# Fitting a nanobody to a winged helix-turn-helix regulator

This site poses a mixed chemical problem: a binder must cover aromatic and aliphatic side chains on a largely helical surface while accommodating the charged groups among them. The target is a winged helix-turn-helix transcriptional regulator from the Terrabacteria group, and the binder is a 118-residue nanobody. All structures and binding outcomes here are computed, with no measurements behind them.

Target sequence: MASDPFKALGDPHRRAIVELLGKGPRSVQEIADDLPISRPAVSRHLRLLKSARLVIDESKGARRLYQLHGAGVEAAQKYLDEVWGEAAARFRLLAENTKPARRKR

Starting nanobody: QGQLVESGGGLVQPGGSLRLSCADAGDNFSDAIMAWYRQAPGKERELVARIYLSVFIDYADFVKGRFTISRDNAKSTLYLQMNSLKPEDTAMYYCARGDLSSRGLIYWGQGTRVTVSA

In silico complex, binder last:
Amino acid sequence: MASDPFKALGDPHRRAIVELLGKGPRSVQEIADDLPISRPAVSRHLRLLKSARLVIDESKGARRLYQLHGAGVEAAQKYLDEVWGEAAARFRLLAENTKPARRKR
Amino acid sequence: QGQLVESGGGLVQPGGSLRLSCADAGDNFSDAIMAWYRQAPGKERELVARIYLSVFIDYADFVKGRFTISRDNAKSTLYLQMNSLKPEDTAMYYCARGDLSSRGLIYWGQGTRVTVSA
């Protein structure tokens, strides 16, 4: 089972699906209409996102809709807070000794 | 190594609004963790808001719904909509970019100044 939410987001199509679902619930067909991949490919990605606890599905009448899993998003947020906080702390120490000028590379 | 250029700062009266922009010349903007920080004179640089994708968004407690972080991946641009500005919001505002998959370097812009005074 893929329990690392950011491992599941290593694929650009899965990231695009998460972005779409951030705007509201969608059916498999609605997701497939907006992405350059087949409906079966969308279904496979949704299964992986469900395994990572980032999405859930519910029946609404005759339709099956996928949406972001609130608790799963919250857990991924907490992991992001840890990773970002550690990196920012390291940079703060460097900036106190030297402050780089902006330049184009 | 990326390059970040902030704009949109300025002088505004209390209660006013500003929209900050941060243009990112680097590759793979859509995969980046993007953030706004601010630093007032004599204070430490502090997180204002952070966004990964358009879904994983975190705000500092002092924002209290007044600011909205967003990104436009097609333009490689990060935004901060700042409403109901207060004198306490006076600071230099910095755009920051980091990479989630490594504990790599966070890139910072030069900042844009926001001054809130009557």

Numbering runs sequentially along each chain, without an antibody scheme. Every replacement is made in the parent, meaning the best nanobody so far.

## Variant 1

Problem: Binder Ile57, in CDR2, hydrogen-bonds through its backbone to target Gln77. How does the isoleucine 57 to tyrosine variant compare with the parent in predicted affinity?

Solution: It falls short. Tyrosine keeps the backbone bond and adds no contact, so the contacts leave the loss unexplained.

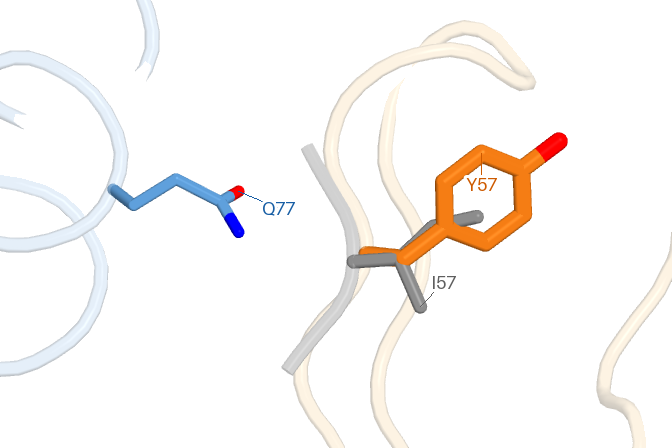
Isoleucine 57 to tyrosine beside target Gln77, with the old side chain gray, the new one orange and the target blue. Each close-up shows one of several predicted models, with close polar atoms joined by dashes; the text follows the consensus of the predictions, so the two can differ.

## Variant 2

Problem: Binder Ser54 hydrogen-bonds to target Glu19 through both backbone and side chain. What is the net effect of changing serine 54 to alanine?

Solution: Essentially none is predicted, and the parent stays. The pose shifts and alanine only grazes Glu19, suggesting that these bonds contribute little overall.

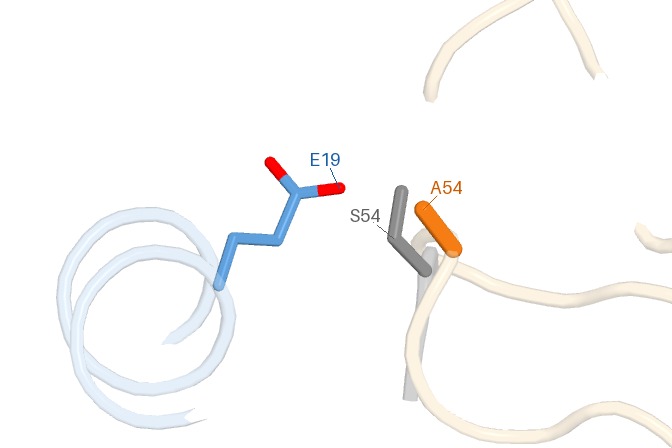
Serine 54 to alanine beside target Glu19.

## Variant 3

Problem: Binder Phe56 rests against target Leu9, Val73, Ala76 and Gln77. Is phenylalanine 56 to tyrosine expected to increase affinity?

Solution: No; little change is expected. Tyrosine touches target Phe6, Val73 and Ala76, while binder Arg50 stops packing against target Asp81. Either ring appears to suit this mostly nonpolar patch.

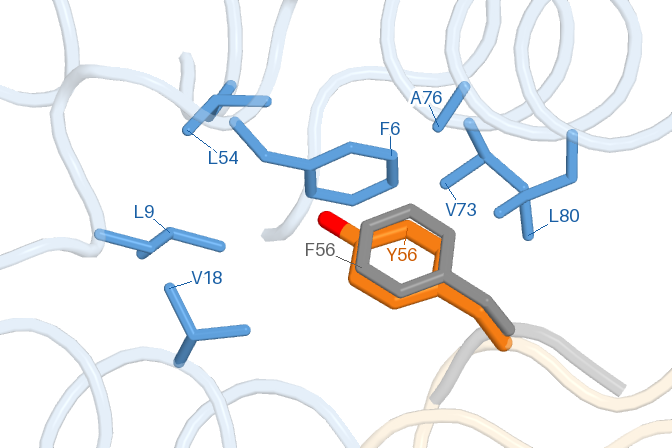
Phenylalanine 56 to tyrosine among target Phe6, Leu9, Val73 and Ala76.

## Variant 4

Problem: Binder Arg50 forms a salt bridge with target Asp81 and lies against target Trp84. How does arginine 50 to isoleucine compare with the parent?

Solution: It is predicted to bind less well. No reliable pose emerges, so the reason is uncertain, but isoleucine cannot supply the salt bridge.

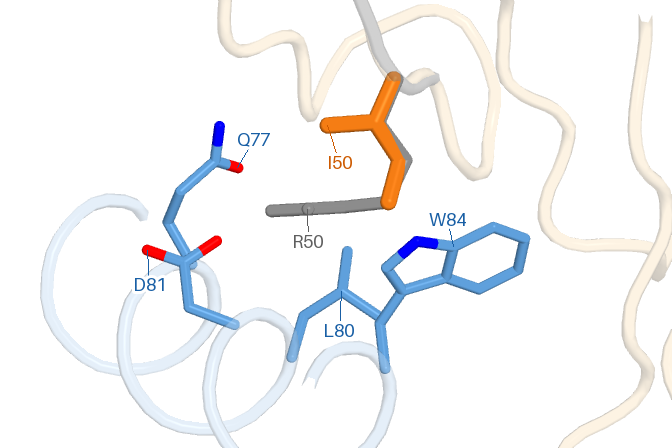
Arginine 50 to isoleucine, overlaid on the parent's pose, with target Asp81 and Trp84.

## Variant 5

Problem: Binder Tyr52 contacts target Phe6. What net effect does tyrosine 52 to isoleucine have on binding?

Solution: Computed binding is about unchanged. In a shifted pose, isoleucine meets target Leu80. Binder Leu53 and Phe56 gain packing while Arg50 and Val55 lose some, which may balance out.

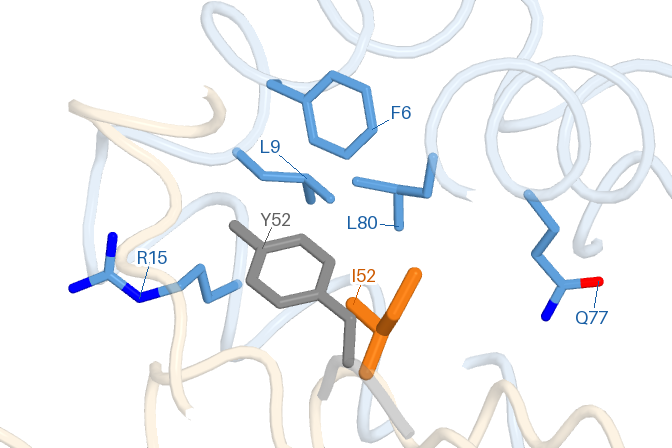
Tyrosine 52 to isoleucine near target Phe6, Gln77 and Leu80.

## Variant 6

Problem: The parent still has Tyr52 against target Phe6. Should tyrosine 52 to leucine raise affinity?

Solution: No; similar affinity is expected. Leucine keeps Phe6 and adds target Leu80, while binder Asp31 and Leu53 gain packing. These contacts may simply compensate for the missing ring.

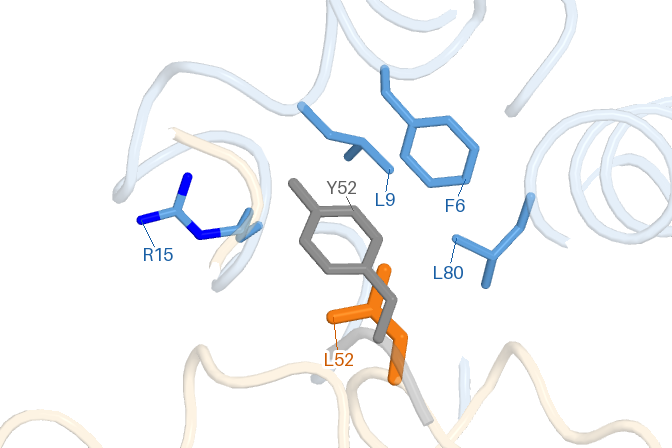
Tyrosine 52 to leucine near target Phe6 and Leu80.

## Variant 7

Problem: Binder Arg50 pairs with target Asp81 and leans on target Trp84. How does arginine 50 to tryptophan measure up to the parent?

Solution: Its predicted affinity falls short. The pose moves, and tryptophan touches target Gln77 and Leu80 and hydrogen-bonds to Asp81. A neutral ring apparently cannot make up for the lost charge pair and Trp84 contact.

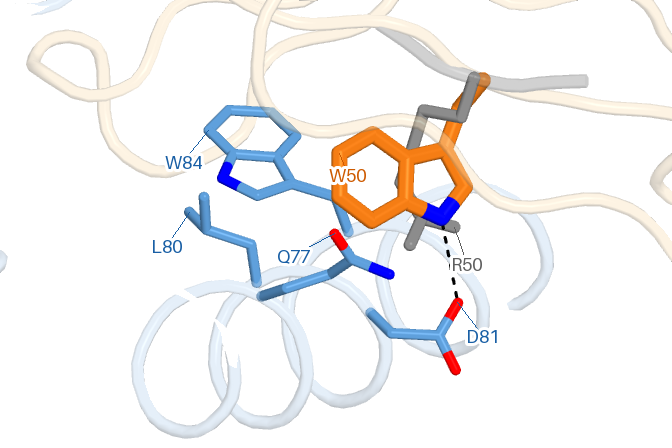
Arginine 50 to tryptophan with target Gln77, Leu80, Asp81 and Trp84.

## Variant 8

Problem: Binder Phe56 sits among target Leu9, Val73, Ala76 and Gln77. What is the net effect of phenylalanine 56 to valine?

Solution: A large loss in binding is predicted, and the variant cannot be placed with confidence. Since tyrosine is tolerated, valine is probably too short to fill the space a ring occupies.

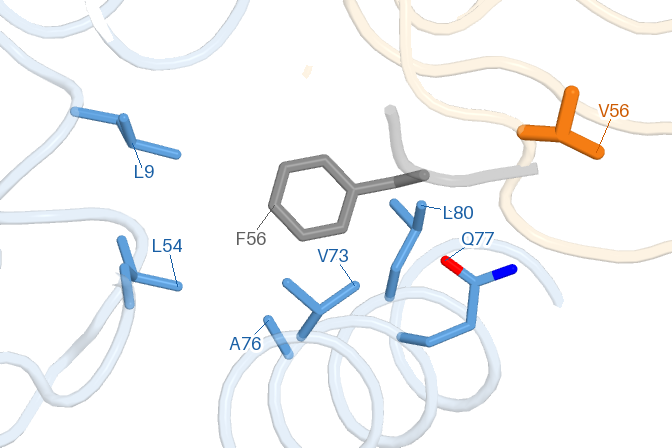
Phenylalanine 56 to valine, overlaid on the parent's pose, with target Leu9, Val73, Ala76 and Gln77.

## Variant 9

Problem: Binder Leu53 lies along target Arg15. Is leucine 53 to tryptophan expected to increase affinity?

Solution: No; a decrease is expected. Tryptophan reaches target Leu9 and Leu80 as well, but the pose shifts. Binder Tyr52 trades target Phe6 for Leu80 and Asp81, and binder Ile33 and Tyr37 lose packing. The bulky ring may displace its neighbors.

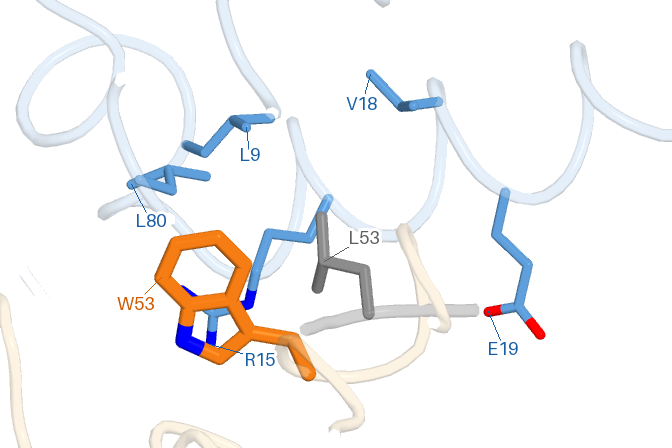
Leucine 53 to tryptophan near target Leu9, Arg15 and Leu80.

## Variant 10

Problem: Binder Asp58 sits close to target Asp81. How does aspartate 58 to lysine compare with the parent?

Solution: It outperforms the parent in predicted affinity and becomes the new parent. Lysine packs against Asp81 and forms a salt bridge, likely turning repulsion into attraction. Binder Tyr52 also picks up target Leu80, and binder Leu53 meets target Glu19.

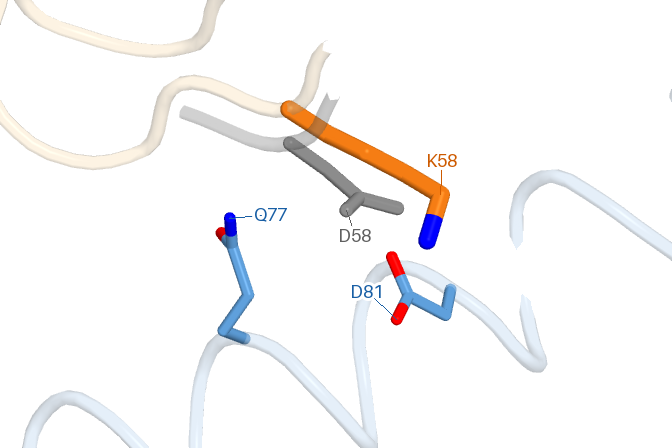
Aspartate 58 to lysine beside target Gln77 and Asp81.

## Variant 11

Problem: Binder Asp99, in CDR3, has no consistent contact with the target. What is the net effect of aspartate 99 to proline?

Solution: A net gain in binding is predicted, so Pro99 joins Lys58 in the parent. Proline nestles against target Val83 and Trp84, with a backbone hydrogen bond to the latter. The backbones of binder Ser102 and Gly104 now bond to target Arg90, although binder Tyr37 loses its bond to Trp84. Proline plausibly both adds nonpolar surface and steadies the loop.

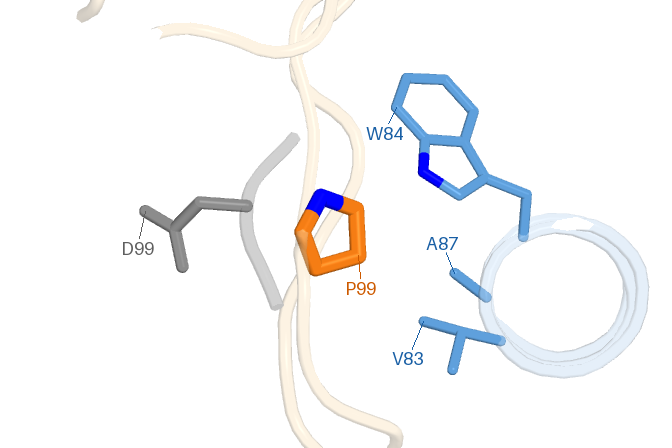
Aspartate 99 to proline with target Val83, Trp84 and Ala87.

## Variant 12

Problem: Binder Gly98 only brushes target Trp84. Should glycine 98 to serine increase affinity?

Solution: No; a large decrease is expected. Serine packs against Trp84 and hydrogen-bonds to it, yet binder Glu44, Arg45 and Ser54 lose interactions with target Arg92, Phe91 and Glu19, respectively. The loop may need glycine's small size or backbone freedom to seat the whole nanobody.

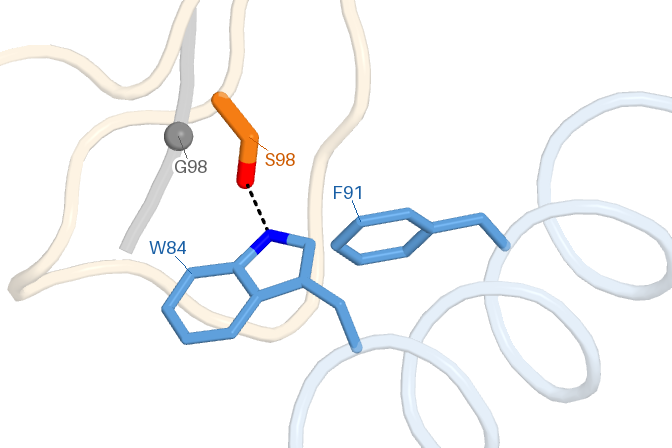
Glycine 98 to serine near target Trp84 and Phe91.

## Variant 13

Problem: Binder Leu53 now rests on target Glu19. How does leucine 53 to aspartate compare with the parent?

Solution: It matches the parent closely in predicted affinity and is not kept. Aspartate brings a like charge near Glu19. New contacts, from binder Ile33 to target Leu80 and binder Tyr52 to target Leu9, may offset the repulsion.

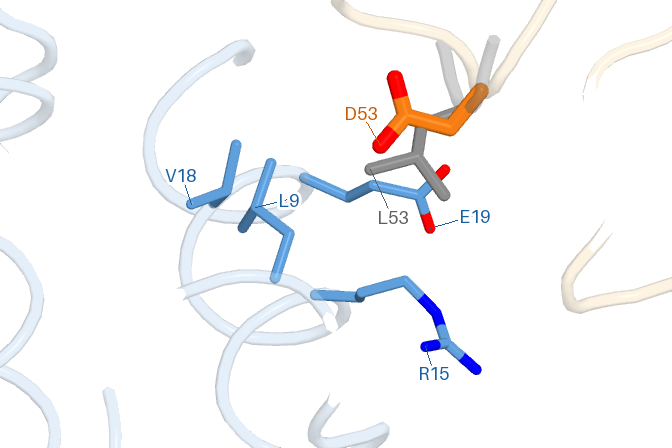
Leucine 53 to aspartate near target Leu9, Arg15 and Glu19.

## Variant 14

Problem: Binder Tyr52 touches target Phe6 in the parent carrying Lys58 and Pro99. What is the net effect of tyrosine 52 to isoleucine here?

Solution: A large loss in binding is predicted. Isoleucine again moves to target Leu80 in a shifted pose, but this time binder Phe56 loses target Phe6 and Ala76. The same replacement is neutral in variant 5, so this parent may tolerate repositioning less well.

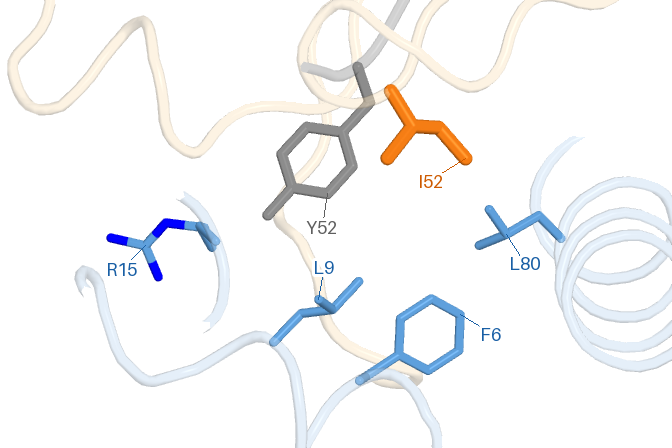
Tyrosine 52 to isoleucine near target Phe6, Leu9 and Leu80.

## Variant 15

Problem: Binder Arg50 now contacts target Leu80 and Trp84, pairs with Asp81 and hydrogen-bonds to the Gln77 backbone. Is arginine 50 to glycine expected to increase affinity?

Solution: No; a steep decrease is expected. Glycine scarcely reaches Trp84, and nearby binder contacts rearrange as the pose shifts. As with isoleucine and tryptophan, the likely cost is losing a long, positively charged side chain.

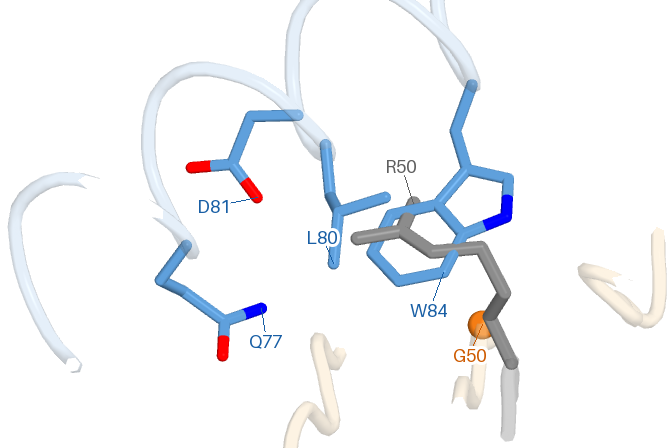
Arginine 50 to glycine with target Gln77, Leu80, Asp81 and Trp84.

## Variant 16

Problem: Binder Pro99 lies against target Val83 and Trp84, and its backbone bonds to Trp84. How does proline 99 to histidine compare with the parent?

Solution: It falls short in predicted affinity. Histidine, like the original aspartate, finds no lasting contact, and binder Glu44 and Arg45 lose interactions with target Arg92 and Phe91. Proline's compact, constrained ring seems to matter beyond simply removing a negative charge.

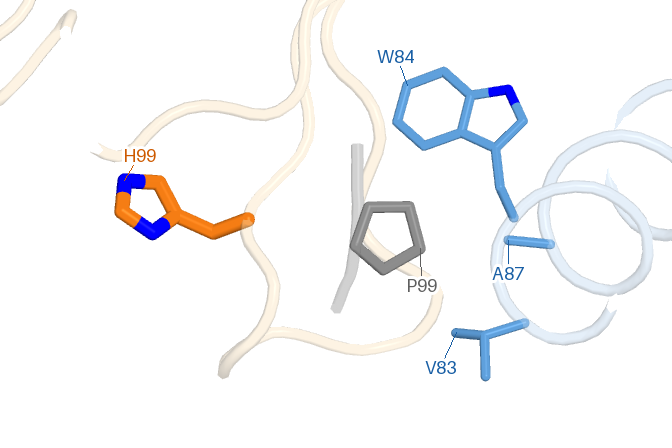
Proline 99 to histidine with target Val83, Trp84 and Ala87.

## What this target wants

The best design carries aspartate 58 to lysine and aspartate 99 to proline. It is predicted to bind far better than the start, with moderate confidence in the modelled interface.

Final nanobody: QGQLVESGGGLVQPGGSLRLSCADAGDNFSDAIMAWYRQAPGKERELVARIYLSVFIKYADFVKGRFTISRDNAKSTLYLQMNSLKPEDTAMYYCARGPLSSRGLIYWGQGTRVTVSA

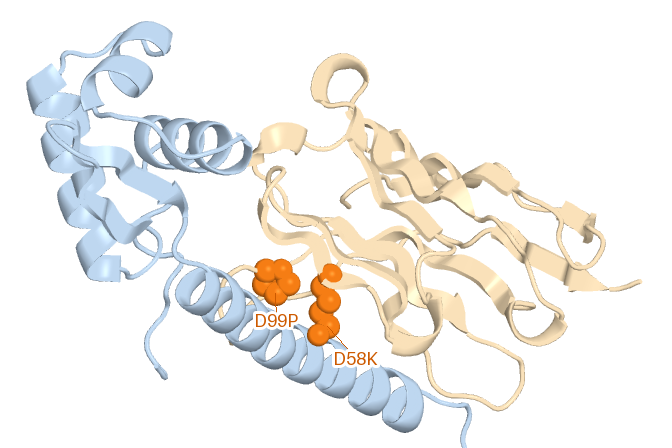
The final complex, with the target pale blue, the binder pale orange and side chains that differ from the start as orange spheres.

The predictions favor nonpolar cover for target Trp84, supplied by binder Ile33, Ala35, Tyr37, Pro99 and Ile106. They also favor an aromatic ring at binder position 56, against target Val73 and Ala76, and positive charge facing target Asp81, from binder Arg50 and Lys58. In CDR3, glycine at 98 and proline at 99 are preferred over the alternatives tried. Binder Tyr52 is safest retained, since tolerance for its replacement depends on the parent, while the binder's side-chain contacts with target Glu19 appear more forgiving.

On the binder, the predictions argue against replacing Arg50, shrinking Phe56, leaving an acid at 58, or introducing tryptophan at 53 or tyrosine at 57. They favor new local contacts only when the rest of the interface stays largely in place.